# Fitting a nanobody to a bacterial response regulator domain

How does a binder grip a surface where oily and charged side chains lie side by side? This site, on a bacterial response regulatory domain-containing protein, sets the nonpolar residues of a helix and a neighboring loop among lysines and glutamates. Covering nonpolar surface is favorable, but taking water away from a charge is costly unless a partner replaces it.

Target sequence: MAKRVLVVDDDEGIREVIQLSLESKTDWTVWTAASGKEGISIAQSKPLDLILIDVVMPEEDGIAVYKKLQDRESTRTIPVLLLTGNTDVSDQKEFMALGVDGIITKPFKYEVLAQTIAQTVGW

Starting nanobody: EVQLVESGGGLVQPGGSLTLSCAASGFTSDIELMAWYRQAPGKKRELVAYIYSSYNTSYMKSVKGRFTISRDNAKNSVYLQMNSLRAEDTAVYYCAAELGFESPHYWGQGTLVTVSS

Predicted complex (target, then binder):
Amino acid sequence: MAKRVLVVDDDEGIREVIQLSLESKTDWTVWTAASGKEGISIAQSKPLDLILIDVVMPEEDGIAVYKKLQDRESTRTIPVLLLTGNTDVSDQKEFMALGVDGIITKPFKYEVLAQTIAQTVGW
Amino acid sequence: EVQLVESGGGLVQPGGSLTLSCAASGFTSDIELMAWYRQAPGKKRELVAYIYSSYNTSYMKSVKGRFTISRDNAKNSVYLQMNSLRAEDTAVYYCAAELGFESPHYWGQGTLVTVSS
């Protein structure tokens, strides 16, 4: 089933590789945002099935972006996955306690990223 | 010092072929992904193709079937074989590398490809 996904990551190269990886393996439509501000703007204007947010970003980290999405009626119901390099179990439990729909740890294999996402969110 | 050096750009006629090369040096850990991006005048830089490990490749739709990315891990080099070139392939082509998590993409300085009669 076609899905509509937003990727929020400040690194141009990583953002583009994730987009191509997902679109080459699926019939998904993928938007990208370079910042939390851009990501929130897209989430308010596009019909999204998922938002994928890098935790570590300059200016506004992915946790802060998630909290802003939760504060808005138009975006609070969109599933959110966090991308993080943090493998500490207690830190990941803290992320889940915020109400995110899941976590994808770095490094991840690009060839199975779409499968990992679908499995994590129950698609 | 981390360096990516592209070569092989030039002027070629429509329908022609060209091979780009990129040599990586100065990396202290294995490079997980190597890629080619391109930027045409007045346009955003776009991902053309990547190779993850030695075998996992992806291509933008407009080049699939015409371009082939490959790498030689012993030489830390990535190649782009470009066949059936079209005028819209005219751009500066950039080599890029990713070491994995927590690493930004590393970029070369670019090599110009011009497809013109």

All structures and outcomes here are computed, with none measured in an experiment. Each step makes one or more swaps in the template, the best nanobody so far. Numbering runs sequentially along each chain and follows no antibody scheme.

## Ser58Val

What happens if Ser58, in the binder's CDR2 loop, becomes valine? The result is a predicted loss. A hydroxyl gives way to a branched hydrocarbon, but neither design docks reliably, so there are no contacts to compare.

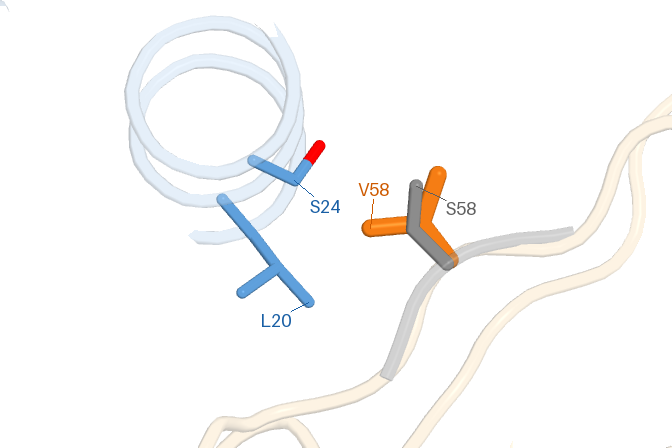
Ser58Val beside target Leu20 and Ser24, with the old side chain gray, the new one orange and target residues blue. Here and below, any dashes link polar atoms that lie close in one sampled model; the discussion ignores those that don't recur across predictions.

## Tyr59Arg

Would arginine serve better than the neighboring Tyr59? It is predicted to bind worse. Trading an aromatic ring for a flexible positive side chain leaves the binder's placement uncertain.

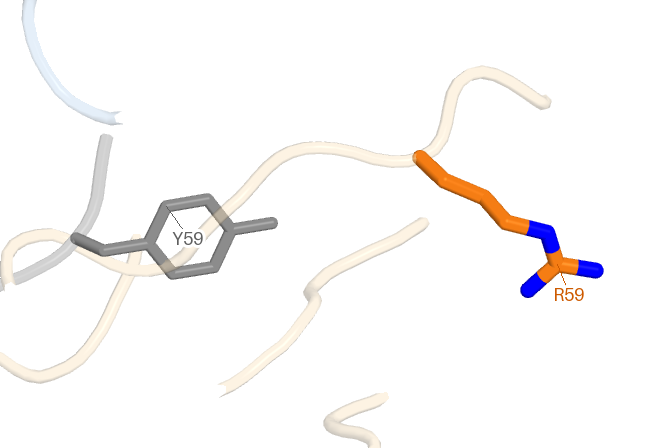
Tyr59Arg, with the old binder laid onto the new pose and no target residue near enough to draw.

## Glu98Phe + Pro104Arg

What if CDR3 takes phenylalanine for Glu98 and arginine for Pro104? The pair underperforms in silico. The loop becomes more positive and loses proline's backbone restraint, and no dependable interface emerges.

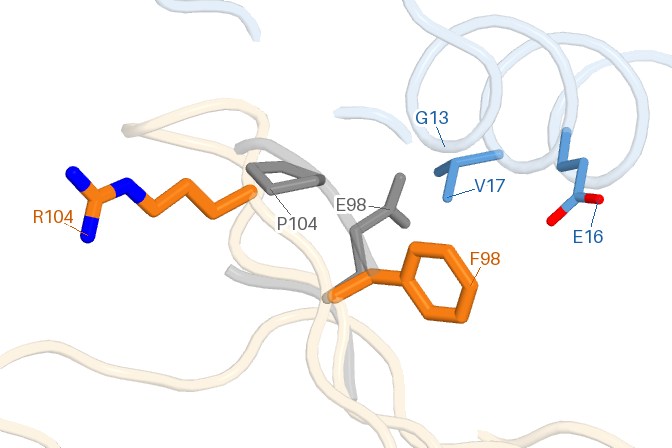
Glu98Phe + Pro104Arg near target Gly13, Glu16 and Val17, with the old binder overlaid on the new pose.

## Phe101Ser + Pro104Ser

How does CDR3 fare with serines replacing Phe101 and Pro104? This is predicted to weaken binding. Both positions become small and polar, but the docking remains too doubtful to show why that matters.

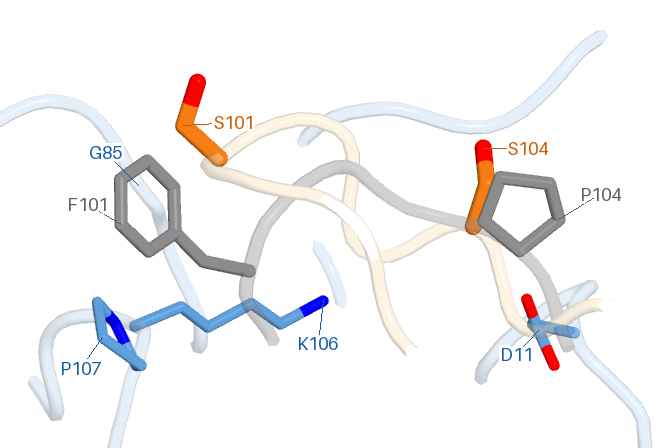
Phe101Ser + Pro104Ser with target Asp11, Gly85, Lys106 and Pro107.

## Leu33Gln + Phe101Gly

Does it help to turn Leu33 in CDR1 into glutamine and Phe101 into glycine? Together they are predicted to be damaging. Two hydrophobic side chains disappear at once, and without a trustworthy pose neither can be blamed.

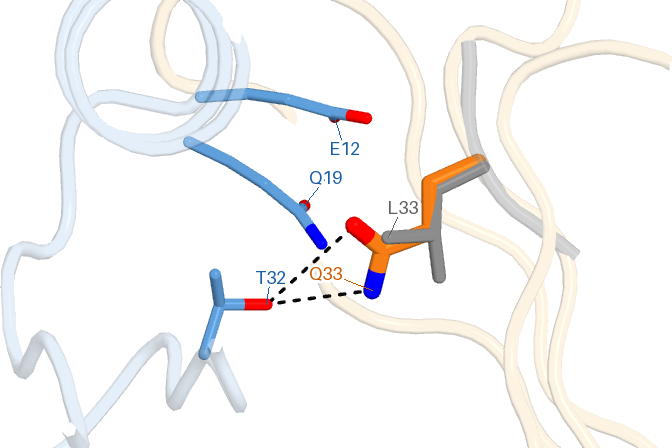
Leu33Gln near target Glu12, Gln19 and Thr32, with the old binder overlaid on the new pose.

## Ser58Gly

What about removing the side chain of Ser58 altogether? Glycine, like valine, brings a predicted loss. It allows the backbone more freedom, and the binder still has no settled position.

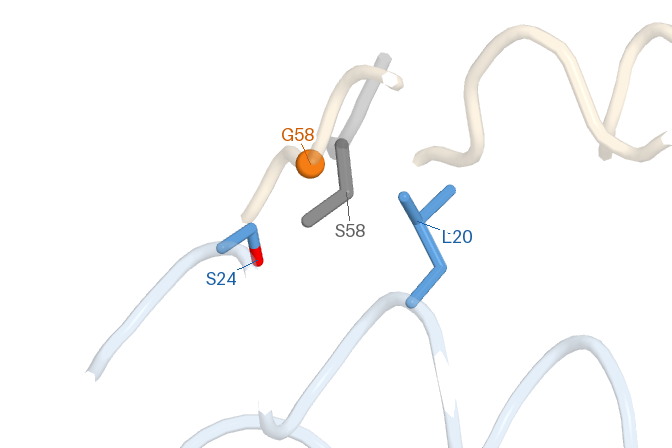
Ser58Gly beside target Leu20 and Ser24.

## Tyr59Arg + Phe101Leu

How does Tyr59Arg behave alongside leucine in place of Phe101? The combination is predicted to bind worse. Leucine keeps position 101 hydrophobic without a ring, but the modelled complex is too uncertain to interpret.

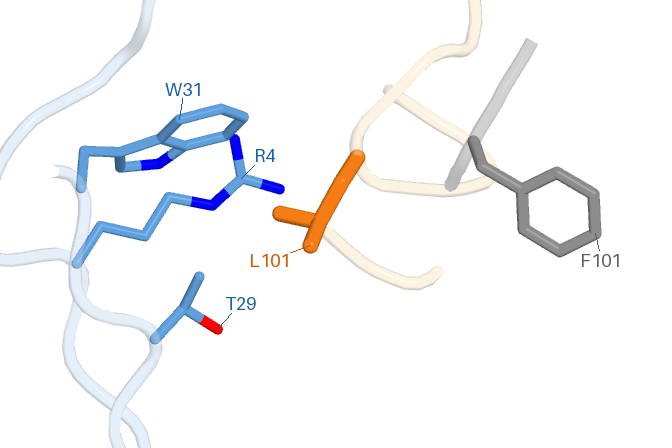
Phe101Leu near target Arg4, Thr29 and Trp31, with the old binder overlaid on the new pose.

## Tyr50Thr

Is threonine a better fit than Tyr50 in CDR2? It underperforms in silico. A hydroxyl stays while reach and aromatic surface go, and no reliable contacts explain the result. The starting nanobody remains the template.

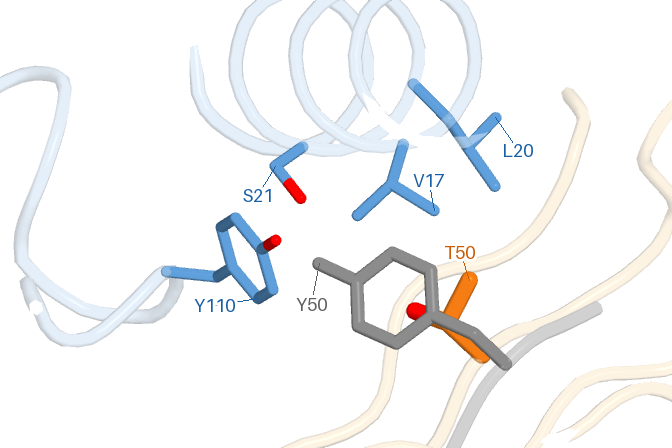
Tyr50Thr with target Val17, Leu20, Ser21 and Tyr110.

## Asn56Asp

What follows when Asn56 in CDR2 becomes aspartate? A large predicted gain follows, and this design becomes the template.

Where there was no dependable pose, there is now a defined interface. Asp56 forms a salt bridge with target Lys25, rests against target Glu111 and hydrogen-bonds to that residue's backbone. Asparagine and aspartate are almost the same shape, so the new negative charge is the likely cause. Pairing with the lysine apparently outweighs repulsion from the nearby glutamate.

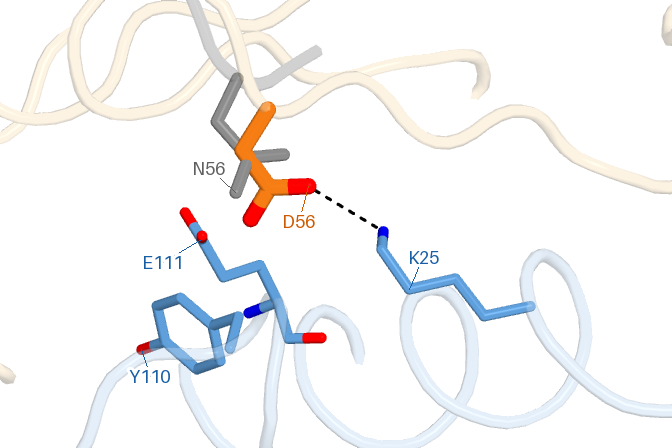
Asn56Asp with target Lys25, Tyr110 and Glu111.

## Tyr55Leu + Asp56Leu

What do leucines do in place of Tyr55 and Asp56? They are predicted to weaken binding greatly. In the template, Tyr55 lies against target Glu111 and hydrogen-bonds to it, while Asp56 pairs with target Lys25. Leucine can supply neither polar interaction, which may be why the pose becomes unreliable.

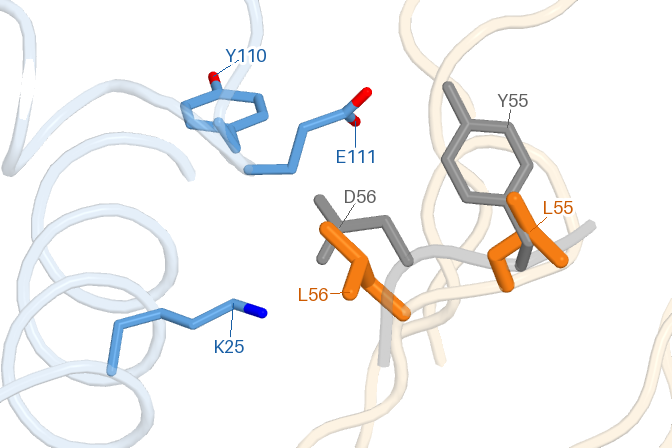
Tyr55Leu + Asp56Leu with target Lys25, Tyr110 and Glu111.

## Glu98Gln

Does neutralizing Glu98 to glutamine help CDR3? The swap is predicted to be severely damaging. The glutamate has no consistent target contact, and the glutamine only grazes target Ile14. These contacts do not explain so large a change, and the template stays as it is.

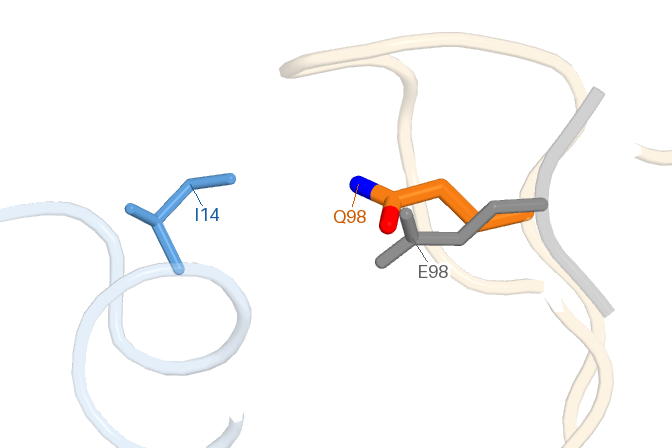
Glu98Gln beside target Ile14.

## Thr57Ile + Phe101Leu

How do isoleucine for Thr57 and leucine for Phe101 suit this interface? They produce a large predicted loss.

The backbone of Thr57 hydrogen-bonds to target Lys25, whereas isoleucine holds no lasting contact. Phe101 touches target Ile14, Lys106, Pro107, Phe108 and Tyr110, of which leucine keeps only Pro107. The pose shifts: binder Leu33 and Tyr37 gain contacts, but binder Tyr50, Tyr55 and Tyr59 lose links to target Ser21, Glu111 and Ser24, respectively. The loosening around CDR2 may contribute, though either swap could cause it.

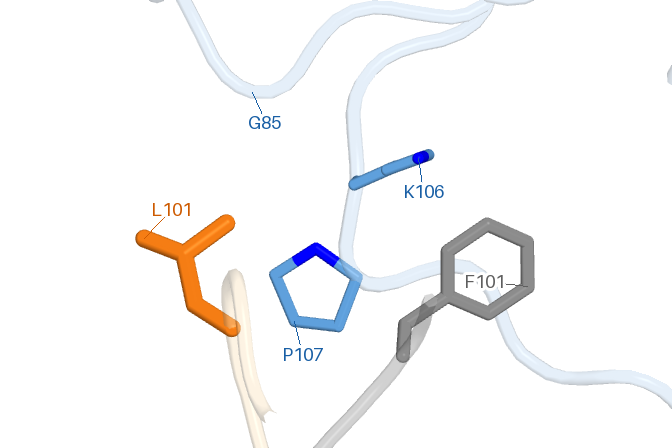
Phe101Leu near target Gly85, Lys106 and Pro107, with the old binder overlaid on the new pose.

## Leu33Phe + Asp56Glu

What if Leu33 grows to phenylalanine and Asp56 to glutamate? The design is predicted to bind far worse. Leu33 sits against target Val17 and Asp56 bridges to target Lys25, but with the larger residues the docking turns uncertain. The ring may crowd the helix, or the longer acid may misplace its charge. Keeping a negative charge at 56 is not enough to preserve this pose.

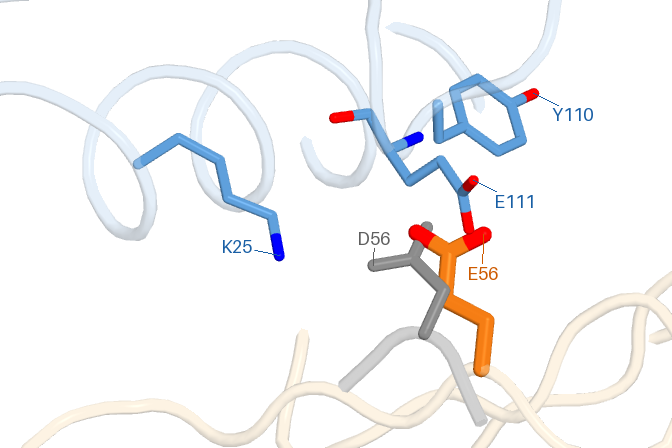
Asp56Glu with target Lys25, Tyr110 and Glu111.

## Ser53His + Glu98Gln + Leu99Gly + Phe101Thr

What comes of combining Ser53His in CDR2 with Glu98Gln, Leu99Gly and Phe101Thr in CDR3? The set is predicted to be advantageous, and all four swaps enter the template.

Thr101 gives up some of phenylalanine's reach, but stays against target Phe108 and Tyr110 and adds a hydrogen bond to the Phe108 backbone. Gln98 hydrogen-bonds to target Tyr110, where glutamate had no regular partner. Positions 53 and 99 make no persistent contact before or after.

Elsewhere, binder Leu33 reaches target Tyr110, and binder Tyr37 engages target Gly13 and Glu16. Binder Tyr50 loses its hydrogen bond to target Ser21, and Asp56 lets go of target Glu111 while keeping its salt bridge.

Glu98Gln alone is a large predicted loss, so its effect seems to depend on its neighbors. Perhaps their smaller side chains let the loop settle differently, but no single swap can take the credit.

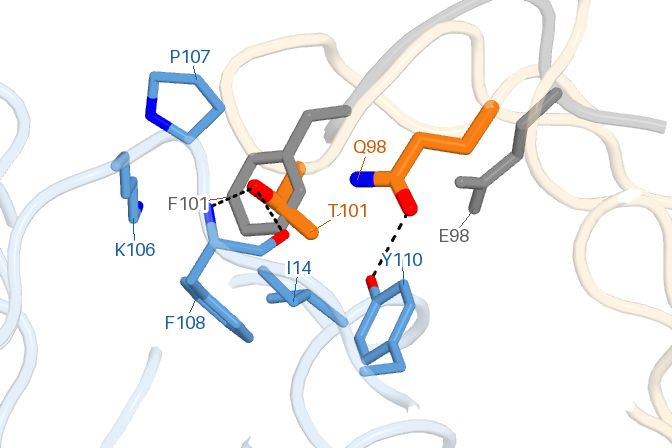
Glu98Gln + Phe101Thr with target Ile14, Lys106, Pro107, Phe108 and Tyr110.

## Ser103Thr + His105Leu

Further along CDR3, how do threonine for Ser103 and leucine for His105 fare? This design outperforms the template in silico and replaces it.

Neither residue at 103 holds a target contact. Leu105 covers target Gly13 and Ile14, as histidine does, and plausibly suits this nonpolar patch because it has no polar atoms to bury. Binder Glu102 also comes to rest on target Pro107, although binder Tyr37 withdraws from target Glu16, and binder Arg45 and Trp107 from target Glu12. The two swaps' contributions cannot be separated.

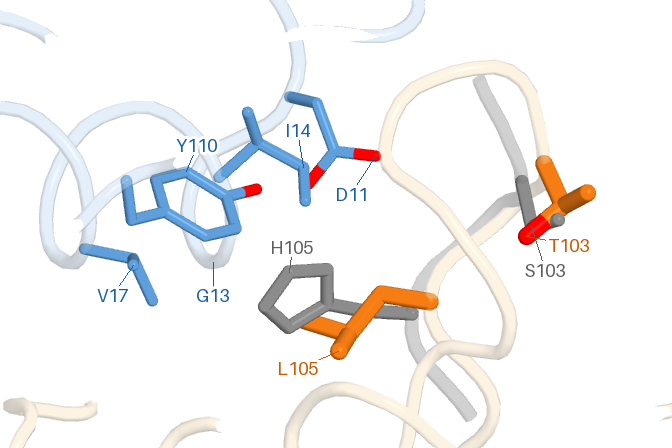
Ser103Thr + His105Leu with target Asp11, Gly13, Ile14, Val17 and Tyr110.

## Tyr59Met + Glu102Phe

Would methionine for Tyr59 and phenylalanine for Glu102 improve the fit? They give a large predicted loss. Position 59 only brushes target Leu20 either way, and Phe102 keeps the contact with target Pro107 while adding target Lys106. The contacts offer no clear explanation, though removing an acid near that lysine could sacrifice some attraction.

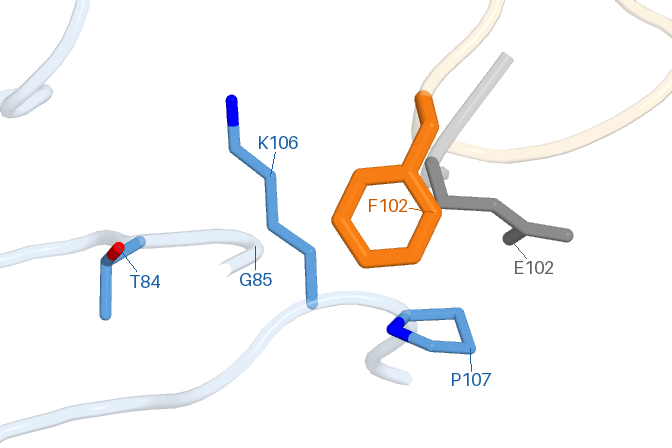
Glu102Phe with target Thr84, Gly85, Lys106 and Pro107.

## Tyr50Ile + Ser58Gly + Thr101Asn + Leu105Phe

What is the effect of Tyr50Ile and Ser58Gly together with Thr101Asn and Leu105Phe? They are predicted to weaken binding, so none is kept.

Tyr50 spans target Val17, Leu20 and Ser21 and hydrogen-bonds to target Lys25, while isoleucine retains only Leu20. Gly58 loses serine's hydrogen bond to target Ser24 and most of its contact with Leu20. Asn101 preserves threonine's contacts, and Phe105 keeps target Gly13 but trades Ile14 for Val17.

Binder Tyr52 and Ser54 gain hydrogen bonds to target Ser21 and Glu111, respectively. The thinner coverage of the helix may outweigh these additions.

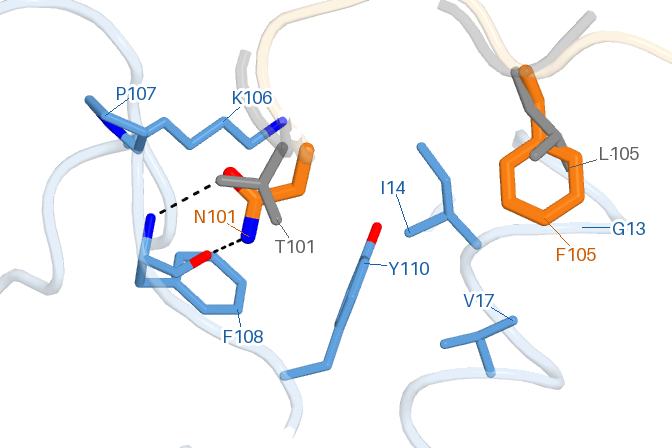
Thr101Asn + Leu105Phe with target Gly13, Ile14, Val17, Lys106, Pro107, Phe108 and Tyr110.

## Tyr52Trp

Does tryptophan do better than Tyr52 in CDR2? It is predicted to bind far worse. Tyrosine lies along target Lys109, Tyr110 and Glu111. Tryptophan loses Lys109, and binder Tyr50 also loses its hydrogen bond to target Lys25, suggesting that the larger ring disturbs its neighbors' fit as well as its own.

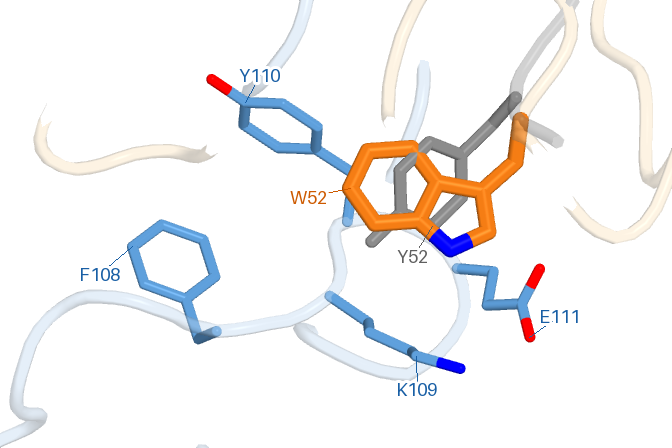
Tyr52Trp with target Phe108, Lys109, Tyr110 and Glu111.

## Ser58Trp + Tyr59Ile

What happens with tryptophan for Ser58 and isoleucine for Tyr59? The pair underperforms badly in silico. Ser58 fits against target Leu20 and hydrogen-bonds to target Ser24, while Tyr59 only skims Leu20. After the swaps, the binder cannot be placed reliably. Crowding by tryptophan is plausible, although isoleucine may contribute.

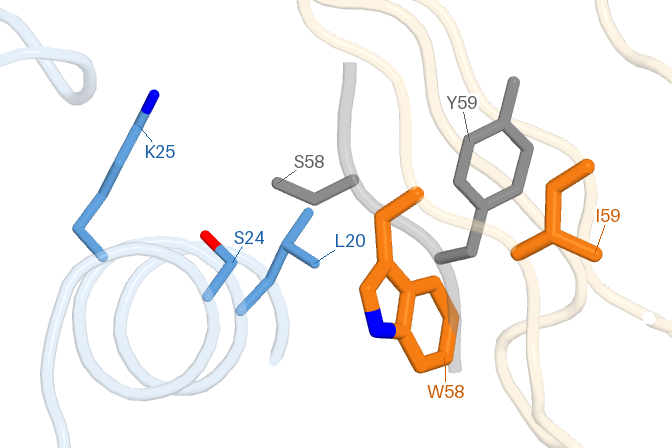
Ser58Trp + Tyr59Ile with target Leu20, Ser24 and Lys25.

## The resulting design

The best design carries Ser53His + Asn56Asp + Glu98Gln + Leu99Gly + Phe101Thr + Ser103Thr + His105Leu. It is predicted to bind far better than the start, with a confidently modelled interface.

Its sequence: EVQLVESGGGLVQPGGSLTLSCAASGFTSDIELMAWYRQAPGKKRELVAYIYHSYDTSYMKSVKGRFTISRDNAKNSVYLQMNSLRAEDTAVYYCAAQGGTETPLYWGQGTLVTVSS

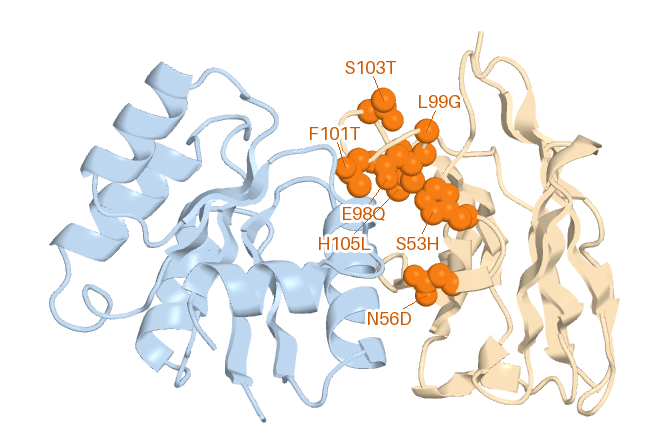
The whole complex, with the target pale blue, the binder pale orange and side chains that differ from the start as orange spheres.

## What does this target want from a binder?

Most clearly, the predictions favor a short acid at binder position 56, paired with target Lys25. Around it, they favor Tyr50 across the helix, Tyr52 along the target loop, and a small hydroxyl at 58 facing target Ser24.

In CDR3, the favored combination has Gln98 and Thr101 hydrogen-bonding to target Tyr110 and the Phe108 backbone, Glu102 against target Pro107, and nonpolar Leu105 over target Gly13 and Ile14. The swaps here succeed in groups, so the evidence supports keeping them together. Binder Leu33 and the framework residues Tyr37, Leu47 and Trp107 complete the modelled cover of the helix.

The predictions disfavor tryptophan at 52, Gln98 without its accompanying swaps, and combinations that replace Asp56, add bulk at 33 or 58, trim Tyr50 and Ser58, or make position 102 aromatic. They favor moderately sized nonpolar side chains over the helix, with polar groups that reach the target's charges, hydroxyls and exposed backbone.